# Changing a nanobody against ORC2

The target is origin of replication complex subunit 2 (ORC2) from Arabidopsis thaliana.

Target sequence: MEDIENIEEDEYGFSRNYFLAKELGGASKRSAHKLSDIHIVDEQELRETASTIEMKHSKEISELMSDYKTMYSKWVFELRCGFGLLMYGFGSKKALVEDFASASLTDYSVVVINGYLPSVNLKQVLLALAELLSELLKCKRKSSGSLSKGQETFPSRSMDDILSFLHGPQSGDKDCFICVVVHNIDGPALRDPESQQTLARLSSCSHIRLVASIDHVNAPLLWDKKMVHKQFNWLWHHVPTFAPYNVEGVFFPLVLAQGSTAQTAKTAAIVLQSLTPNGQNVFKILAEYQLSHPDEDGMPTDDLYSASRERFFVSSQVTLNSHLTEFKDHELVKTKRNSDGQECLNIPLTSDAIRQLLLDLNQ

Starting nanobody, numbered sequentially rather than by an antibody scheme: QVQLQESGGGLVQPGGSLRLSCAASGFTFSNYAMYWVRQAPEKGLEWVSTISYGGGSTYYKDSVKGRFTVSRDNAKNTLYLQMNSLKPEDAAQYYCARGYVDEPGFYILTKAPSYMDVRGQGTQVTVSS

Predicted structure:
């Protein structure tokens, strides 16, 4: 075996280059008028095909699952060493990962995140983890009163505050951790850079261990080198199951990797400078609002229209919608519904990145 | 109001079987993971079994694995525990509990009874030689 450290660095670099080259190669094809003849299986047809495929080799698949069971003790050891486990391979890994949890993680609290659902709420996950950690520490220290009060003060705090609590002073017992299972960490509610940054920060907590699965070929593009090497610390496990996607497939198309490229302040600045001055000014209004309201999920669309019209940057809703479509096409802005049900617009960048962007634009 | 009503307990000989039921009302049963817990005299609550909100995942304490089967019928808002090969150490007051998860996007598997919402009077299981 050659140098493991050198192999690891080269493998990550080669793997990212390999996936990027395949995706760019597909996009650079010259078969122009034949593109209309090539049909990509739509989500409904894919689900119907997956749901009708019978398990013709059930004995062979059972033997394969039994072989994976022999690995469970090694996976537990890897989690105790501080690694994250990343499961990949053809077929649904949901049943395999749940069997691992039920057979080998019985001594731990386990939080299971259904990442294939569009409705995943990471703030609620973090609140539940904070409550579980407080209970775990209470059992070891008999300081239940103070820990309970800490939990009661968390419901109104930002995700950053909850994450800071999870990273807080350690107990003297390093053998206590909570396992977080993420079915499809590449799922629709989790693919955005903010969600991935949150999961990476969670993974770096000393009392948290992650087990995750991926299905999209572009999933590694969700992470930069810092996230992979210092936060997630993935051990990659190839575990083809050949199992149908009976649950995931209803919510999450698995045929094409359609990952969005994460926006940075530098990339955003380049795109913004290509827009009209009125488009730039509409974006500035949203950015300034978001900086002055850090506890909100973004700016209500109606408020952006009113502010933009008051300043004569737009003359109609149609003009505003044109700018918003351009922002969304470049992934500068995302649409979310806040807890009140209002449609809000959000810039998926940190407050510091937005401040730097505004400084660049005001030159 | 959230209500959980346990039933099906009784006196049984060692090696016998019982089927416990838990009728749920006052909440959307199908949105919640459910737990069975038990309490022997002069002991704390002990986790027995967990079932996911759709019923696709089940978890058991090691001492009951292979003997007990948890199931649910979401159309009838009812949780079940089939207990086979009962032993004297299984004698306890059995409770069902609701998890505190309000979201369909995640659920919690924990042995910490304080995170479980126990509301009913329970049902007594007695195993006598």

All structures and binding outcomes here are computed predictions, and none has been measured.

## Variant 1: A33W, Y53T, V101S

Which direction does the predicted affinity move with the binder changes A33W, Y53T and V101S?

Result: Nowhere; it stays about level. Binder positions 33 (CDR1) and 53 (CDR2) make no stable target contact before or after. In CDR3, S101 gains a hydrogen bond to target Q124, but the pose shifts and binder E103 stops resting against that residue. The starting design remains the incumbent.

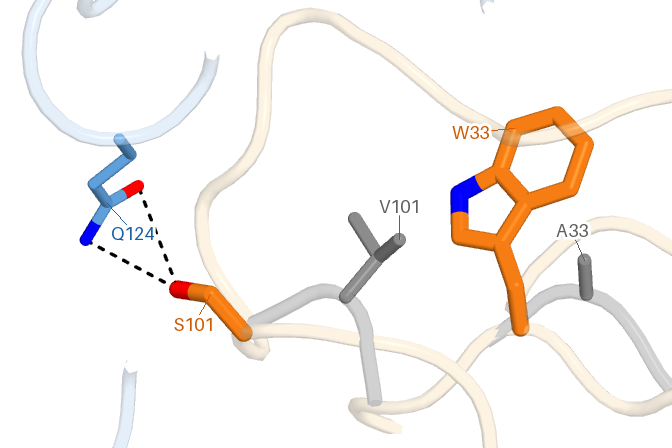
V101S and A33W with target Q124; old side chains are gray, new ones orange and target residues blue. In every panel, a dashed line is a polar contact in that particular model; the discussion ignores those that don't recur across predictions.

## Variant 2: Y53T, V101L

Is it true that Y53T and V101L would leave predicted binding unaffected?

Result: Yes, essentially unaffected. Neither position engages the target before or after, so the larger leucine apparently finds nothing to grip. The incumbent stays.

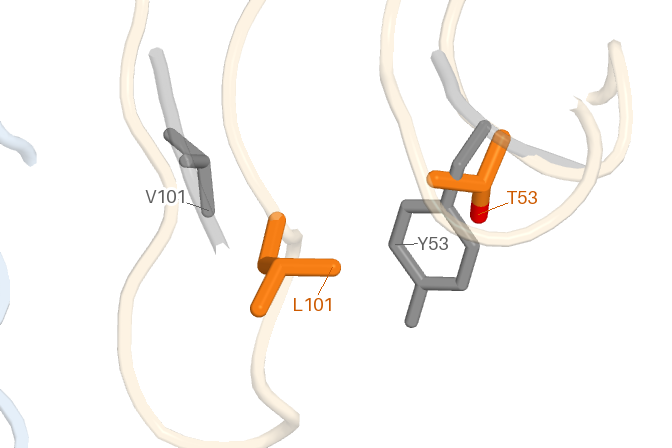
Y53T and V101L, with the old binder laid onto the new pose and no target residue near enough to draw.

## Variant 3: Y53T, G99T

Is the Y53T, G99T variant a gain or a loss for modelled binding?

Result: Seemingly a gain. Neither position 53 nor position 99 in CDR3 holds a target contact, before or after. Elsewhere, binder S57 gains a hydrogen bond to the backbone of target E98, and binder Y59 settles against target A101. The benefit may come indirectly through CDR2, though neither change can be credited alone. Both enter the new incumbent.

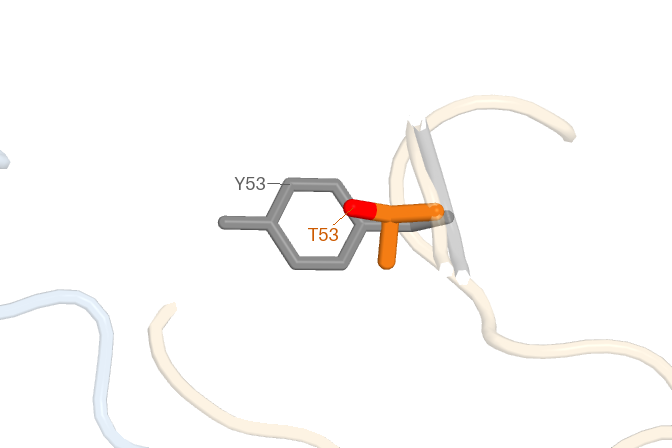
Y53T, with the old binder overlaid on the new pose and no target residue in range.

## Variant 4: T99G, A112E

Briefly: T99G with A112E, and predicted binding?

Result: No appreciable effect. In CDR3, E112 reaches target L136, whereas the incumbent's alanine has no lasting contact. Position 99 still has no partner, and the recent contacts of binder S57 and Y59 disappear, perhaps offsetting the addition. Neither change is kept.

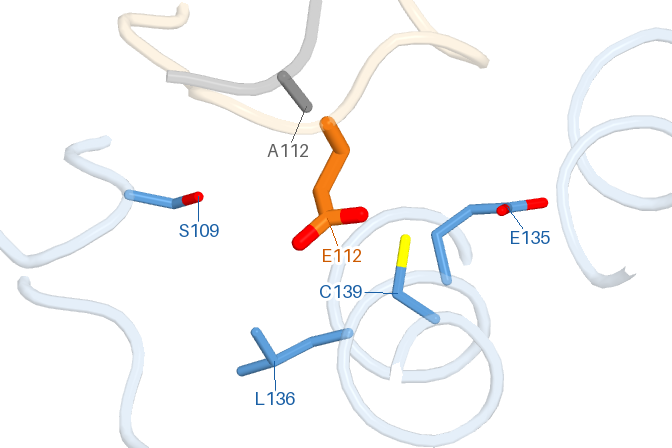
A112E with target S109, E135, L136 and C139.

## Variant 5: T99G, P104T

Which way does the computed affinity move with T99G and P104T?

Result: Sharply downward. In the incumbent, CDR3 residue P104 only grazes target N114 and L117. The variant cannot be placed reliably on the target, so contacts offer no explanation. Proline's rigid ring may help shape the loop, but its removal is not tested alone. The incumbent stands.

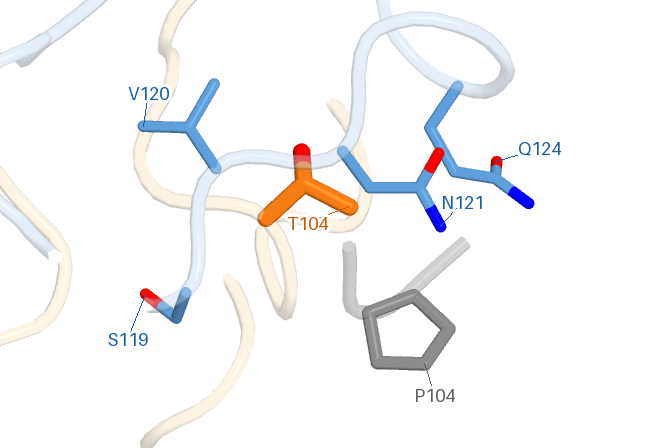
P104T with target S119, V120, N121 and Q124, the old binder laid onto the new pose.

## Variant 6: T99G, M116F

Is it true that T99G and M116F would leave binding unaffected?

Result: No, binding is predicted to drop steeply. Neither CDR3 position has a regular target partner in the incumbent, and the variant has no trustworthy pose. A bulky ring at 116 might disturb the loop's own fold, though that is conjecture. Both changes are dropped.

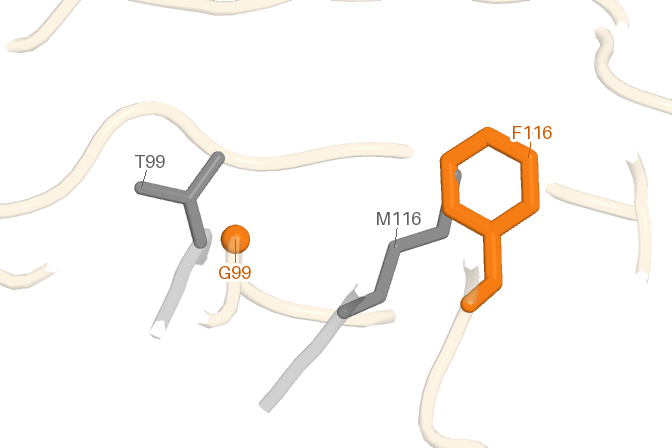
T99G and M116F, with no target residue close enough to show.

## Variant 7: Y115W

Would you call Y115W a gain or a loss for predicted binding?

Result: Seemingly a large gain. In CDR3, Y115 lies against target helix residues E131, L132 and E135 and hydrogen-bonds to the backbone of E131. Tryptophan keeps that packing, extends it to target A128 and bonds to target E135 instead. Its broader ring probably covers the helix better while still offering a hydrogen-bond donor. Y115W joins Y53T and G99T in the incumbent.

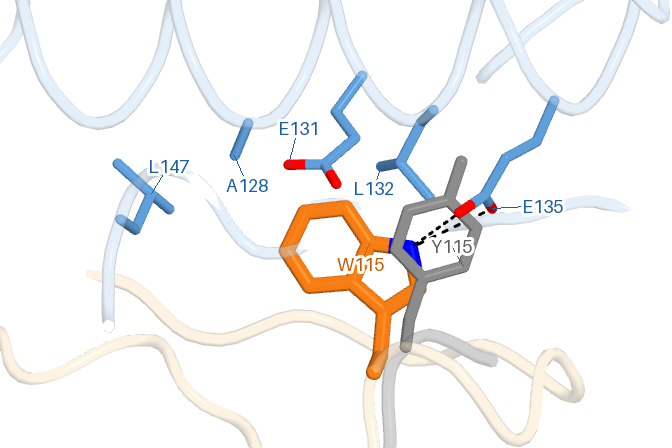
Y115W with target A128, E131, L132, E135 and L147.

## Variant 8: T99A, P104T, W115Y

Briefly: T99A, P104T and W115Y, and modelled binding?

Result: They impair it severely. A99, like T99, has no target partner. T104 makes backbone hydrogen bonds with target S119 and V120, but Y115 keeps only target L132 from tryptophan's packing, alongside a new bond to the backbone of target A128. Losing tryptophan plausibly contributes, though the changes are not separated. The incumbent holds.

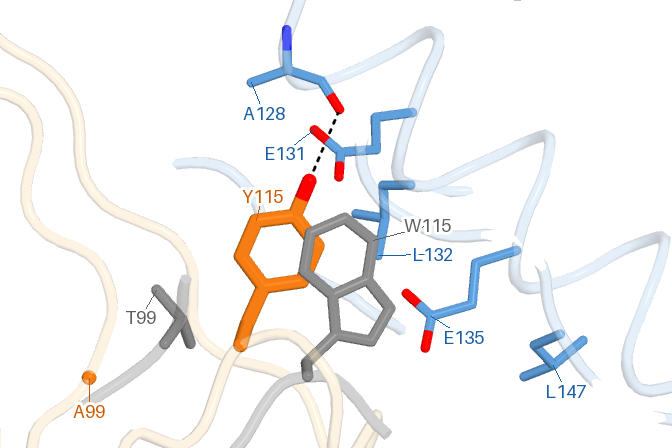
W115Y and T99A with target A128, E131, L132, E135 and L147.

## Variant 9: F106T

Which direction does the expected affinity move with F106T?

Result: Far downward. In CDR3, F106 nestles between target strand residue I113 and helix residues Q124, V125 and A128. Threonine reaches only V125, suggesting that a small polar side chain cannot fill this largely nonpolar site. The incumbent keeps F106.

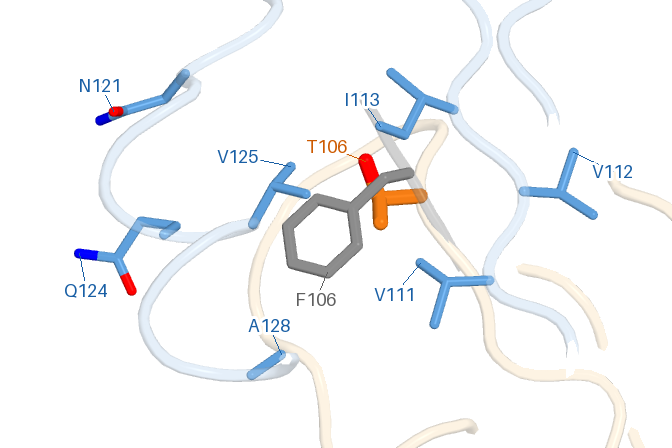
F106T with target V111, V112, I113, N121, Q124, V125 and A128.

## Variant 10: S57D, T99G, W115Y

Is it true that S57D, T99G and W115Y would leave predicted binding unaffected?

Result: No, it would probably drop. In CDR2, S57 brushes target E98, whereas D57 holds no contact, possibly because like charges repel. Position 99 stays uninvolved. The pose shifts, putting Y115 farther along at target L136 and C139. No single change can be blamed, and none is kept.

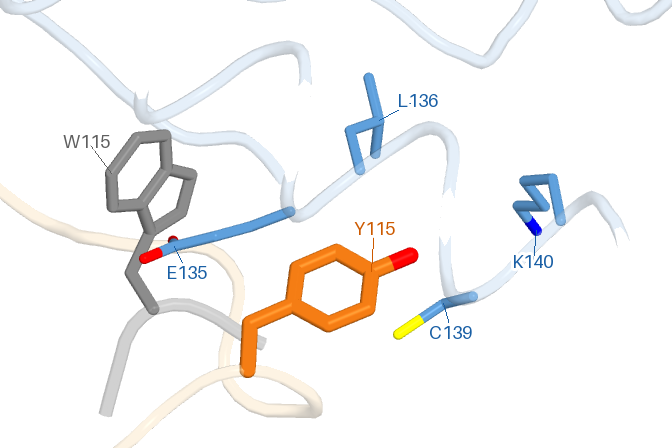
W115Y with target E135, L136, C139 and K140, the old binder overlaid on the new pose.

## Variant 11: T99G, V101T, W115Y

Is the T99G, V101T, W115Y variant a gain or a loss for computed binding, in your view?

Result: Seemingly a loss. Positions 99 and 101 lack persistent target contacts in both designs. Y115 still meets target E131 and L132 but gives up A128 and E135, so thinner coverage of the helix is a plausible cause. The incumbent stays.

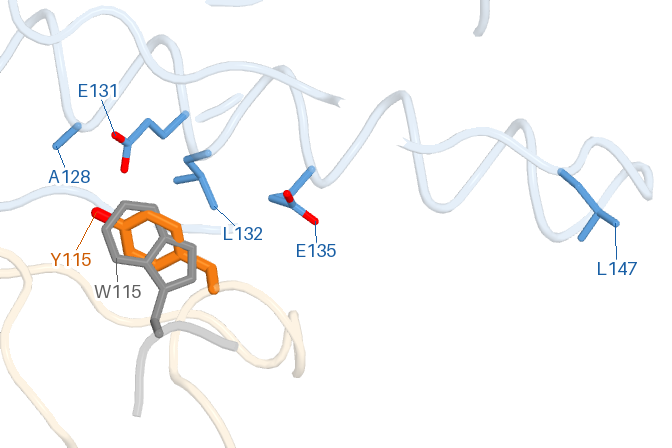
W115Y with target A128, E131, L132, E135 and L147.

## Variant 12: T99G, L109F, W115Y

Briefly: T99G, L109F and W115Y, and predicted binding?

Result: They impair it greatly. In CDR3, F109 preserves leucine's packing and backbone hydrogen bond with target V110, and position 99 remains without a partner. However, Y115 misses target A128, and binder I108 parts from target L132. Phenylalanine may crowd the loop, but its effect is entangled with the loss of tryptophan. Nothing carries forward.

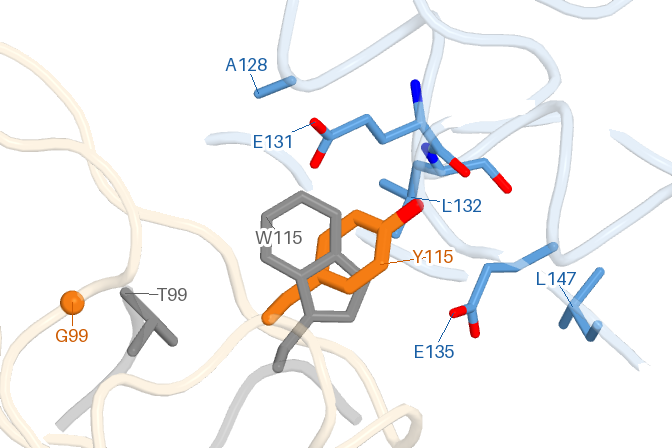
W115Y and T99G with target A128, E131, L132, E135 and L147.

## Variant 13: T99G

Which direction does the modelled affinity move with T99G alone?

Result: Upward. Neither threonine nor glycine engages the target here, so the effect is presumably indirect. Binder G56 and S57 gain hydrogen bonds to target K94, and binder Y59 meets target E98, although some CDR3 contacts lapse, including that of W115 with target A128. Glycine is thus unlikely to explain the earlier losses by itself. The new incumbent carries Y53T and Y115W, with G99 restored.

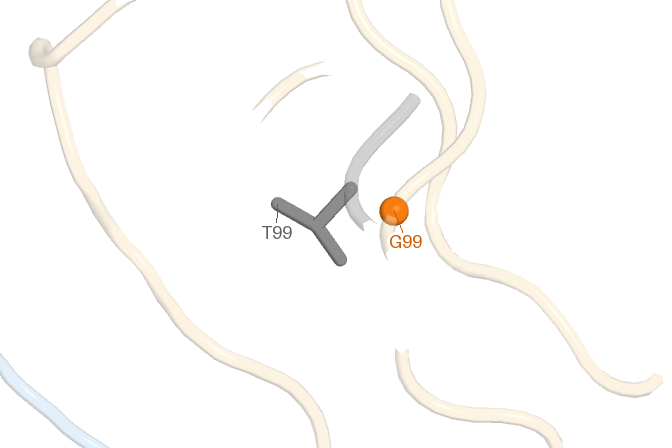
T99G, with no target residue near enough to draw.

## Variant 14: G56A

Is it true that G56A would leave binding unaffected?

Result: No, binding is expected to drop. In CDR2, the backbone of G56 hydrogen-bonds to target K94, while alanine only skims target K94 and V247. Glycine may permit a backbone shape or close approach that a methyl group hinders. The incumbent keeps G56.

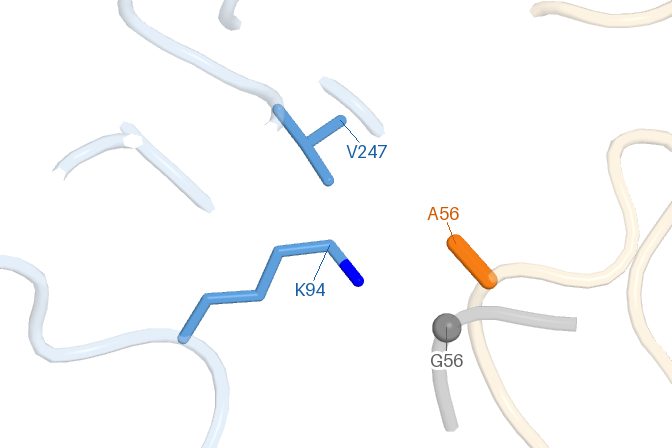
G56A with target K94 and V247.

## The final design and what ORC2 wants

The best design is variant 13, which differs from the start by Y53T and Y115W and is predicted to bind far better.

Final sequence: QVQLQESGGGLVQPGGSLRLSCAASGFTFSNYAMYWVRQAPEKGLEWVSTISTGGGSTYYKDSVKGRFTVSRDNAKNTLYLQMNSLKPEDAAQYYCARGYVDEPGFYILTKAPSWMDVRGQGTQVTVSS

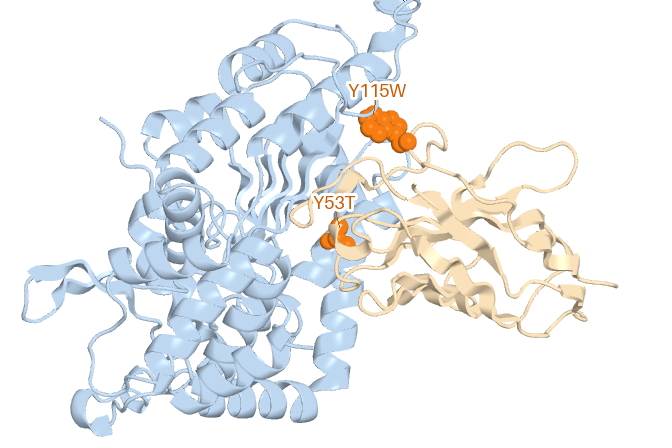
The final complex, with the target pale blue, the binder pale orange and the side chains changed by Y53T and Y115W as orange spheres.

The predictions favor a CDR3 that pairs with the target's strand, the backbones of binder G105, Y107 and L109 bonding to target N114, V112 and V110. They also favor large aromatic side chains beside this pairing: F106 between strand and helix, and W115 against target E131, L132 and E135. Binder I108 adds nonpolar contact with target L132. In CDR2, the favored design has glycine at 56 and a small, neutral hydrogen-bonding residue at 57, facing target K94 and E98. Y53T is retained but never tested alone.

The clearest things to avoid are a small polar residue at binder position 106, tyrosine in place of W115, and even a methyl group at 56. P104T, L109F, M116F and, less certainly, S57D also warrant caution, though they appear only in combinations.